# Side-chain edits to a minibinder against a FAS1-like dehydratase domain

The surface covered by the binder combines the exposed edge of a β-strand with a neighboring patch of helices and loops. It belongs to a FAS1-like dehydratase domain-containing protein from Alphaproteobacteria. All structures and binding effects described here are computed, and none has been measured.

Target sequence: MRTRPVSYPVEKGRIAFFCDVVGETNPIHFDEAAARKAGFATIVAPPTFPMVIDLETTNAAKRLGFTPVFDLVRCDLRYLLHGTERYEYSGHLLAGDEITITHEVLGFEDKKGGALELCHLRASLTHAERGEVVAIRRTLVHRLA

Starting binder, 68 residues: RRLPGDVEVEVKRDGDTTRLVVRSREDPRRPAVAVFRASADGHIVDVDFEFPSPPAFFLFQDLLLRRR

Computed backbone of the complex, before any changes:
């Protein structure tokens, strides 16, 4: 199972806002000259920015009438206990990028004798010219009993 | 949906680890906690979410999606 692709414009204002939320102050996330001196083409998003893209594109999917990944796997927030994510970078998220995200359901497994359900997901964050720049691997843990 | 001003945010950074704690005024004993760990080369970022209750996840959504 896969979601329909959703596009997201990476904007420096959103990068700056998110950096303020997480206490990130490195000038490479705010200032083009600093980013270029550090070897980036322009302002680079902080390492945790895929969380923002995922949340914002989930809302965008709903506005477009697309089924978001949480509905596809029937995620019930009332029973969601724990989640883990791993971001795997093969490129960088830069201000001005247009990023397309697609989620794929990898599978389900039971733990603790069926008391817990694990749902494994993978999202691809793709730039049209540079290919996949970040993958998100996610595991959702639901209490069943 | 709660406005971002109704939450308190605590951030602790220690090396490659960042701990983010988000508390609502209504239930400050049940914070949403995220722990971010970046690899030295920056290619891998692990995120662990620690929810004392399922509604704590909404605190992250409210905080991260607030208007610029």
């Amino acid at each position: 199972m896969r979601t329909r692709p959703v596009s997201y414009p990476v904007e420096k204002g959103r990068i700056a806002f998110f950096c303020d939320v997480v206490g990130e102050t490195n000038p490479i996330h705010f200032d083009e000259a600093a980013a270029r001196k550090a070897g980036f083409a322009t302002i680079v998003a902080p390492p945790t920015f895929p969380m923002v893209i995922d949340l914002e594109t989930t809302n965008a999917a709903k506005r477009l009438g697309f089924t978001p990944v949480f509905d596809l796997v029937r995620c019930d927030l009332r029973y969601l206990l724990h989640g883990t994510e791993r971001y795997e970078y093969s490129g960088h998220l830069l201000a001005g990028d247009e990023i397309t995200i697609t989620h794929e359901v990898l599978g389900f497994e039971d733990k603790k004798g069926g008391a817990l359900e694990l749902c494994h997901l993978r999202a691809s964050l793709t730039h049209a010219e540079r290919g996949e720049v970040v993958a998100i691997r996610r595991t959702l843990v639901h209490r069943l009993a | 949906r709660r406005l971002p001003g109704d939450v308190e945010v605590e951030v602790k950074r220690d090396g490659d680890t960042t701990r983010l704690v988000v508390r609502s005024r209504e239930d400050p004993r049940r914070p949403a906690v995220a722990v971010f760990r970046a690899s030295a080369d920056g290619h891998i970022v692990d995120v662990d979410f620690e929810f004392p209750s399922p509604p704590a996840f909404f605190l992250f959504q409210d905080l991260l999606l607030r208007r610029r």

The binder's fourth strand pairs with the target's strand from Gly83 to Tyr89, while its helix lies against target Phe18, Met51, Leu55 and Leu77. Each design is made from, and compared with, the best so far, called the parent. Edited residues always belong to the binder.

## 1. Positions 45 and 65

With threonine in place of Val45 and methionine in place of Leu65, the design scores far below the parent. In the parent, Val45 rests against target Pro47 and Tyr87 and shares a backbone hydrogen bond with the latter, while helical Leu65 meets target Leu55 and Glu56. The edited binder cannot be placed reliably, so its contacts are unknown. A hydroxyl may be unwelcome in the nonpolar site of Val45, but either edit could be responsible.

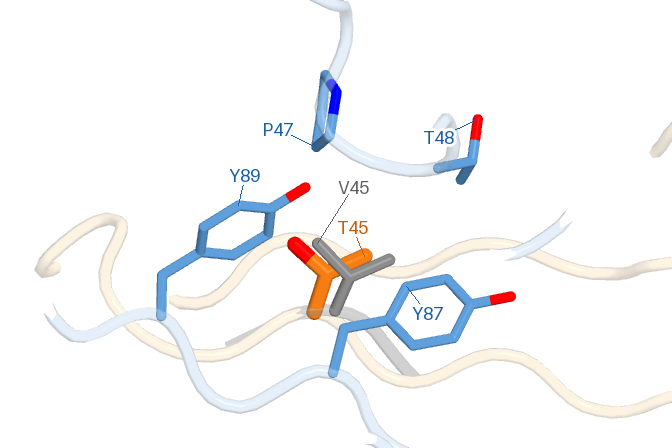
Threonine in place of Val45 near target Pro47, Tyr87 and Tyr89, with the old side chain gray, the new one orange and target residues blue. Here and below, any dashes link polar atoms that lie close in one sampled model; the text goes by what most predictions agree on, which may be fewer bonds.

## 2. Positions 61 and 66

Leucine in place of Gln61 and tyrosine in place of Arg66 leave predicted affinity about level. Leucine keeps the helix in contact with target Leu55. In the following loop, tyrosine retains the contact with target Phe17 and lies against target Arg14, but the backbone hydrogen bond to that arginine is lost. These exchanges may offset each other, and neither edit is kept.

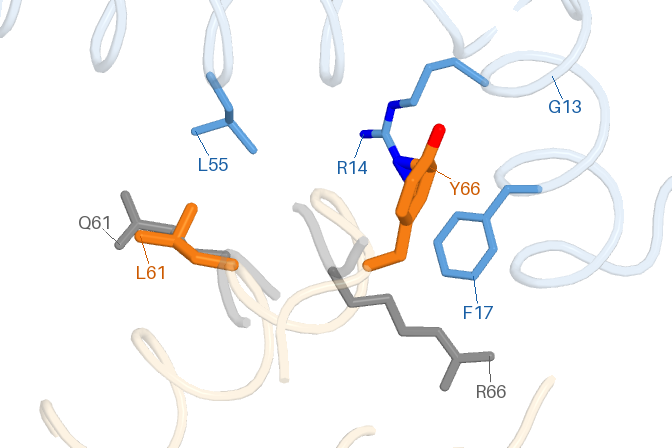
Leucine in place of Gln61 and tyrosine in place of Arg66, with target Arg14, Phe17 and Leu55.

## 3. Positions 20 and 51

Methionine in place of Leu20, together with tyrosine in place of Phe51, scores alongside the parent. On the second strand, methionine reaches target Val22, where leucine only grazes target Val21. The loop tyrosine likewise exchanges a glancing contact with target Leu81 for fuller ones with Leu80 and His82. Binder Arg66, however, leaves target Phe17. The added contacts bring no net benefit, and the parent stands.

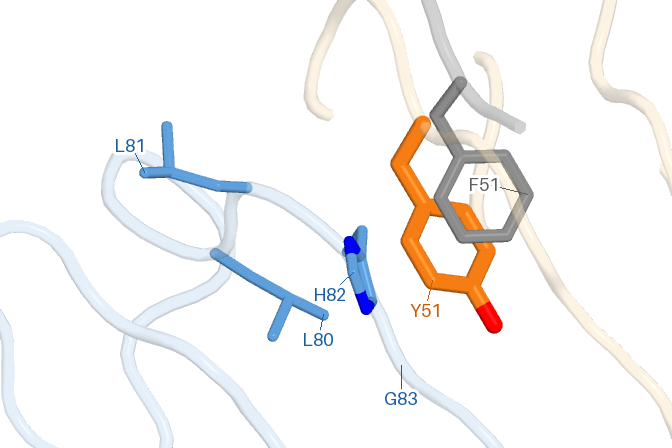
Tyrosine in place of Phe51, beside target Leu80, Leu81, His82 and Gly83.

## 4. Position 36

With tryptophan in place of Phe36, the binder is predicted to bind far more tightly. Phenylalanine projects from the third strand onto target Thr48 and Met51, and the larger indole keeps these partners while extending to target Val22. Nearby, binder Ala38, Val45 and Asp48 gain contacts with target Pro47, Tyr89 and His82, respectively. Tryptophan probably fills a largely nonpolar hollow more completely and helps seat the sheet. This design becomes the parent.

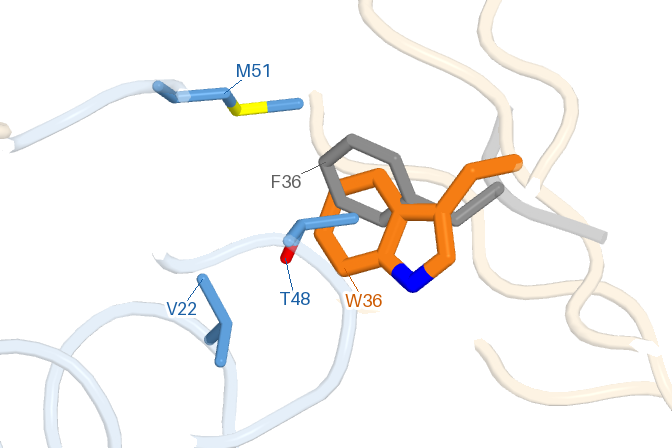
Tryptophan in place of Phe36, among target Val22, Thr48 and Met51.

## 5. Position 11

Threonine in place of Val11 is computed to be neutral. Both β-branched side chains reach target Val22 from the first strand, suggesting that shape matters more here than a wholly nonpolar surface. Valine is retained.

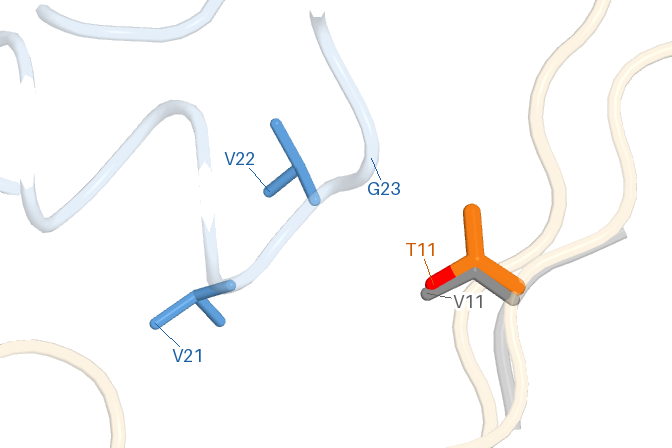
Threonine in place of Val11, near target Val21, Val22 and Gly23.

## 6. Positions 44 and 49

The modelled interface improves with valine in place of Ile44 and leucine in place of Phe49. Both lie on the pairing strand. Valine stays against target Arg86 but gives up Glu88. Leucine preserves the backbone hydrogen bonds to target His82 and Gly83 and the contact with Glu85, while shedding the ring's packing against Met51 and Gly83. Binder Val47 also leaves target Met51, and binder Leu65 gains target Val52. Smaller side chains may let the surfaces settle together, although neither edit can be credited alone. Both pass into the new parent.

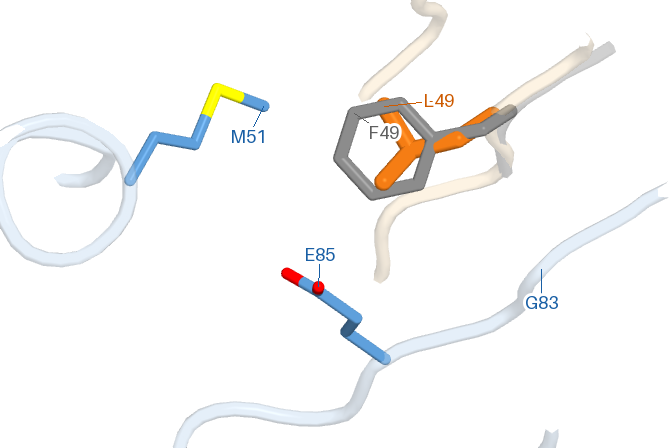
Leucine in place of Phe49, with target Met51, Gly83 and Glu85.

## 7. Position 46

Glutamate in place of Asp46 makes little difference to predicted affinity. Either acid forms a salt bridge across the paired strands to target Arg86, so the extra methylene appears to be accommodated. Binder Val47 adds a contact with target Glu85 without evident benefit, and aspartate stays.

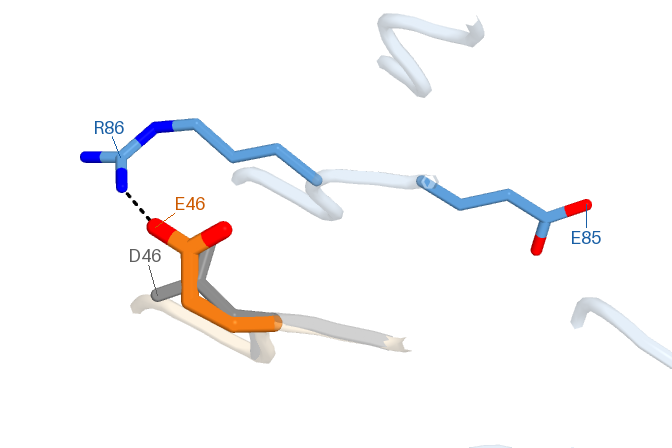
Glutamate in place of Asp46, opposite target Glu85 and Arg86.

## 8. Position 50

With aspartate in place of Glu50, the design scores about the same as the parent. Glutamate, late in the pairing strand, merely brushes target Leu81 and His82, and the shorter acid brushes only Leu81. Elsewhere, binder Phe57 leaves target Phe70 and binder Arg66 loses its hydrogen bond to target Arg14, at no apparent cost. The edit is not adopted.

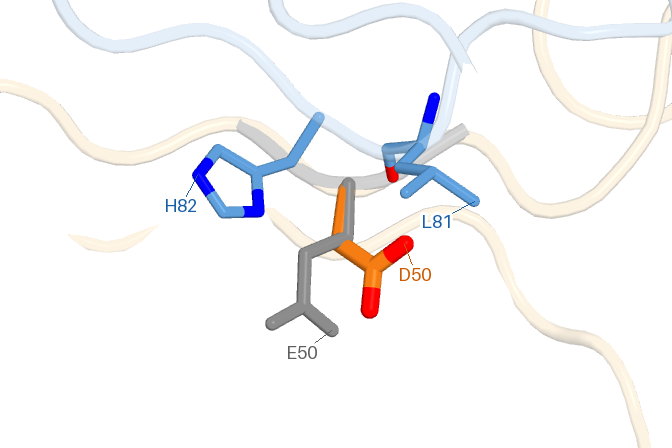
Aspartate in place of Glu50, near target Leu81 and His82.

## 9. Positions 43 and 50

Combining serine in place of His43 with aspartate in place of Glu50 leaves the modelled interface no better or worse. Residue 43, in the loop before the pairing strand, hydrogen-bonds to target Tyr89 through its backbone, which serine does equally well. Aspartate again only skims target Leu81. The parent is unchanged.

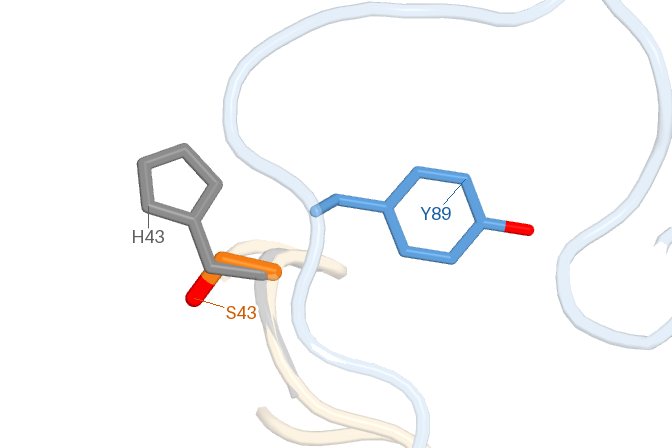
Serine in place of His43, beside target Tyr89.

## 10. Positions 38 and 66

Predicted affinity rises with valine in place of Ala38 and glycine in place of Arg66. On the third strand, valine presents more nonpolar surface to target Pro47, which alanine already contacts. Glycine gives up the backbone hydrogen bond to target Arg14 and the packing with Phe17, scarcely touching either, while binder Val47 gains target Glu85. A closer fit at the proline could explain the result, as could removing a positive charge near target Arg14, though that removal brings no net gain in design 2. The contributions cannot be separated, and both edits are carried forward.

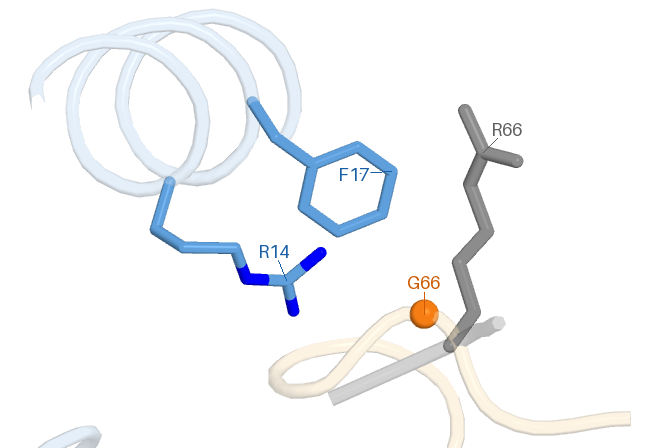
Glycine in place of Arg66, near target Arg14 and Phe17.

## 11. Position 46

Arginine in place of Asp46 is computed to be strongly unfavorable. The salt bridge to target Arg86 gives way to two positive groups at close range. Along the same stretch, binder His43 loses its backbone bond to target Tyr89, Val44 shifts from target Arg86 to Pro47, and Val45 leaves that proline. Repulsion plausibly disturbs this end of the strand pair. Since glutamate is tolerated, charge seems more important than exact length, and Asp46 remains.

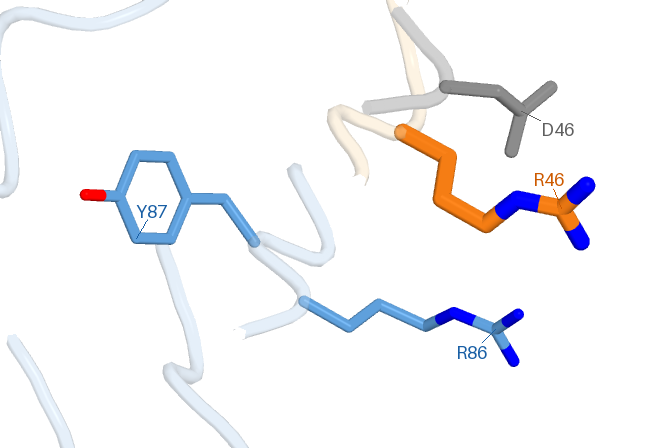
Arginine in place of Asp46 near target Arg86 and Tyr87, with the old binder superimposed on the new pose.

## 12. Position 50

On the present parent, aspartate in place of Glu50 leaves predicted affinity essentially unchanged. Slight contact with target Leu81 persists and that with His82 disappears, as expected of a shorter side chain at the margin of the interface. Glutamate is kept.

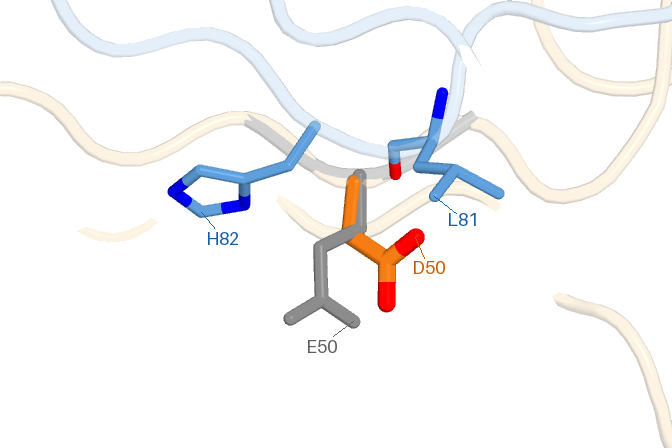
Aspartate in place of Glu50, alongside target Leu81 and His82.

## 13. Positions 60 and 61

With leucine in place of Phe60 and methionine in place of Gln61, the modelled interface deteriorates. Within the helix, Phe60 lightly touches target Met51, whereas leucine has no lasting partner; methionine maintains the contact with target Leu55. Binder Phe51 gains interactions with target Leu80 through His82, but binder Leu49 and Leu65 lose target Glu85 and Val52, respectively. The phenyl ring may help position the helix, although an effect of methionine cannot be excluded. Both edits are discarded.

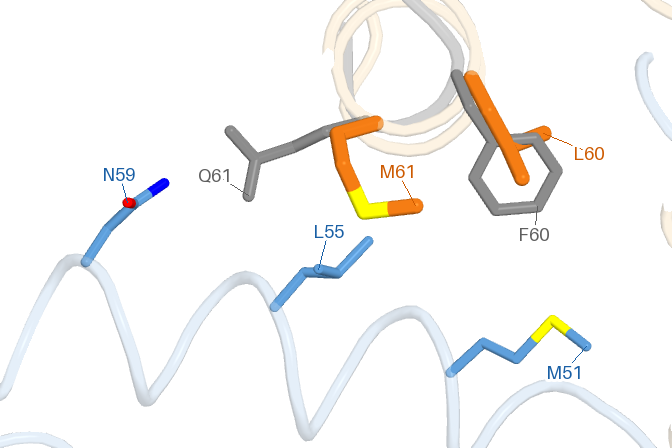
Leucine in place of Phe60 and methionine in place of Gln61, with target Met51, Leu55 and Asn59.

## 14. Positions 43 and 50

Serine in place of His43 and aspartate in place of Glu50, now applied to design 10, score level with it. The backbone bond to target Tyr89 survives, and aspartate remains peripheral to target Leu81. Neither original side chain appears essential, but the parent is retained.

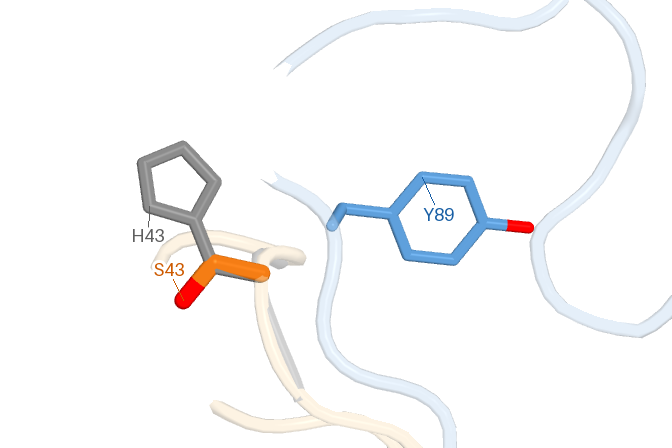
Serine in place of His43, next to target Tyr89.

## 15. Position 64

Given isoleucine in place of Leu64, the binder is predicted to bind about as tightly as before. The isomer occupies the same hydrophobic patch of target Phe18, Met51 and Leu55 and also reaches Val52. Its helical neighbors Gln61 and Leu65 lose target Leu55 and Val52, respectively, so the packing seems merely redistributed. Leucine stays.

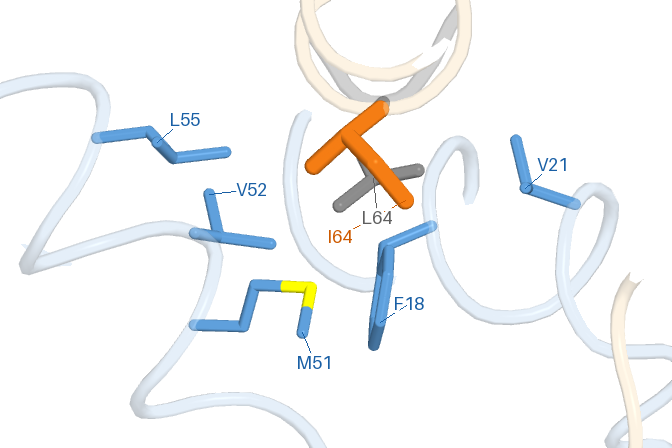
Isoleucine in place of Leu64, among target Phe18, Val21, Met51, Val52 and Leu55.

## 16. Positions 20 and 47

Predicted affinity falls sharply with serine in place of Leu20 and threonine in place of Val47. Serine loses leucine's faint contacts with target Val21 and Val22. In the pairing strand, threonine keeps target Tyr87 and the backbone bond to Glu85, even adding a hydrogen bond to that backbone, but no longer nestles against Met51 or Glu85. Binder Pro54 and Phe57 also lose target Arg78 and Phe70, respectively. Either polar substitution may disrupt nonpolar packing, at the interface or within the binder, and both are rejected.

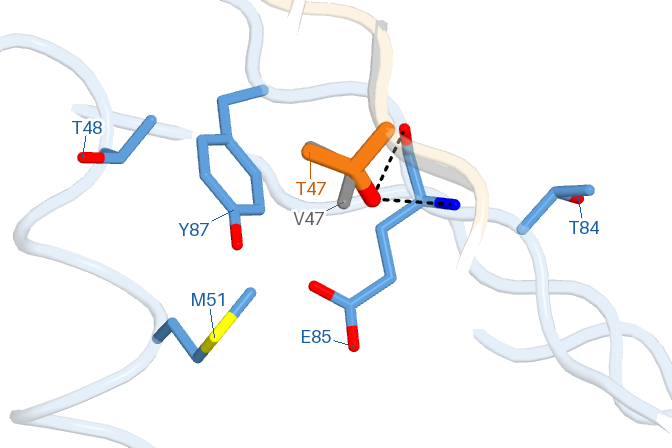
Threonine in place of Val47, with target Thr48, Met51, Thr84, Glu85 and Tyr87.

## 17. Positions 49 and 53

Phenylalanine in place of Leu49, with arginine in place of Ser53, scores below the parent. The restored ring regains target Met51 and Gly83. In the loop, serine's light touch on target Leu77 is replaced by a positive charge close to target Arg143. Binder Phe51 gains contacts around target His82, but binder Pro54 leaves target Leu77 and Arg78, and Phe57 leaves target Phe70. Repulsion, or bulk at position 49 as design 6 also suggests, may displace the start of the helix. Neither edit is kept.

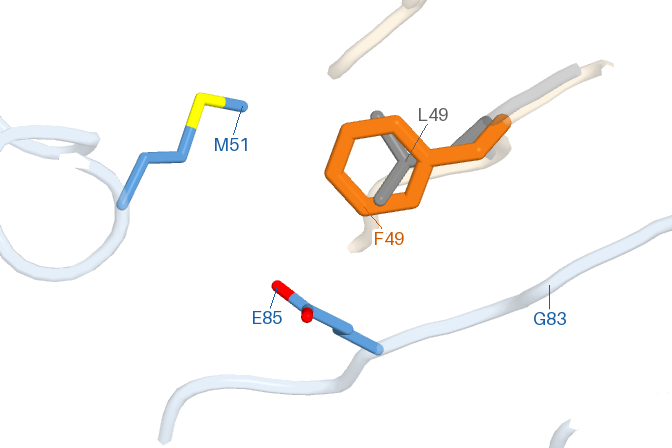
Phenylalanine in place of Leu49, against target Met51, Gly83 and Glu85.

## 18. Position 67

With glutamine in place of Arg67, the binder is predicted to bind more weakly. This arginine in the C-terminal tail forms a salt bridge with target Glu56, despite lying near target Arg63. Glutamine makes no persistent contact, and binder Phe57 and Leu65 lose target Phe70 and Val52, respectively. The salt bridge apparently outweighs the nearby repulsion and may steady the helix, so arginine is retained.

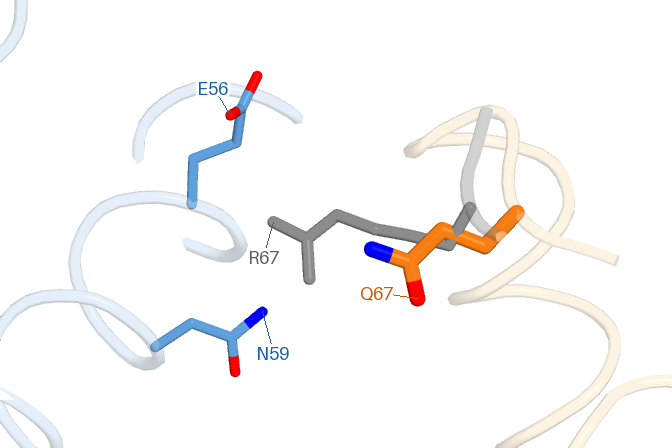
Glutamine in place of Arg67, near target Glu56 and Asn59.

## The preferred binder and what the target favors

Design 10 is the best overall. It carries Trp36, Val38, Val44, Leu49 and Gly66, scores far above the starting binder, and has a confidently predicted interface.

Final sequence: RRLPGDVEVEVKRDGDTTRLVVRSREDPRRPAVAVWRVSADGHVVDVDLEFPSPPAFFLFQDLLLGRR

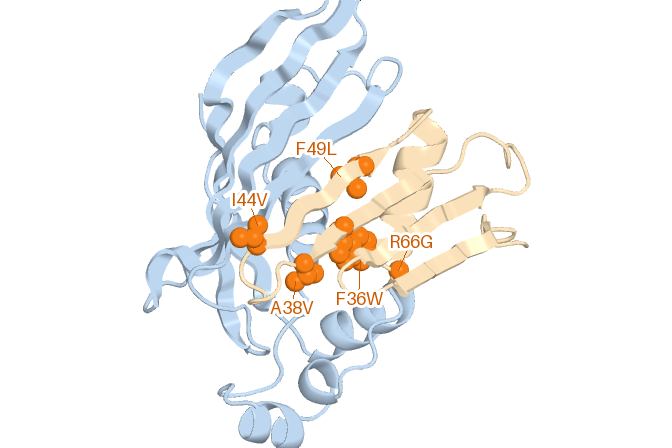
The final complex, with the target pale blue, the binder pale orange and side chains that differ from the start shown as orange spheres.

The predictions favor a binder that pairs its backbone with the target's strand from Gly83 to Tyr89 and fills the adjoining nonpolar surface. The clearest single gain is tryptophan at binder position 36, spanning target Val22, Thr48 and Met51. Compact aliphatic side chains appear to suit binder positions 38, 44, 45, 47 and 49, although that evidence comes from paired edits. In the binder's helix, Phe57, Phe58, Leu64 and Leu65 cover the hydrophobic surface around target Phe18, Leu55 and Leu77, with isoleucine also acceptable at 64.

Complementary charge is favored on either side: an acid at binder position 46 for target Arg86, and arginine at 67 for target Glu56. Binder positions 11, 43 and 50 tolerate the modest changes tried. The predictions argue most directly against a positive charge at 46 or a neutral residue at 67. Less certainly, they disfavor small polar residues at 20, 45 and 47, phenylalanine at 49, arginine at 53 and loss of the ring at 60.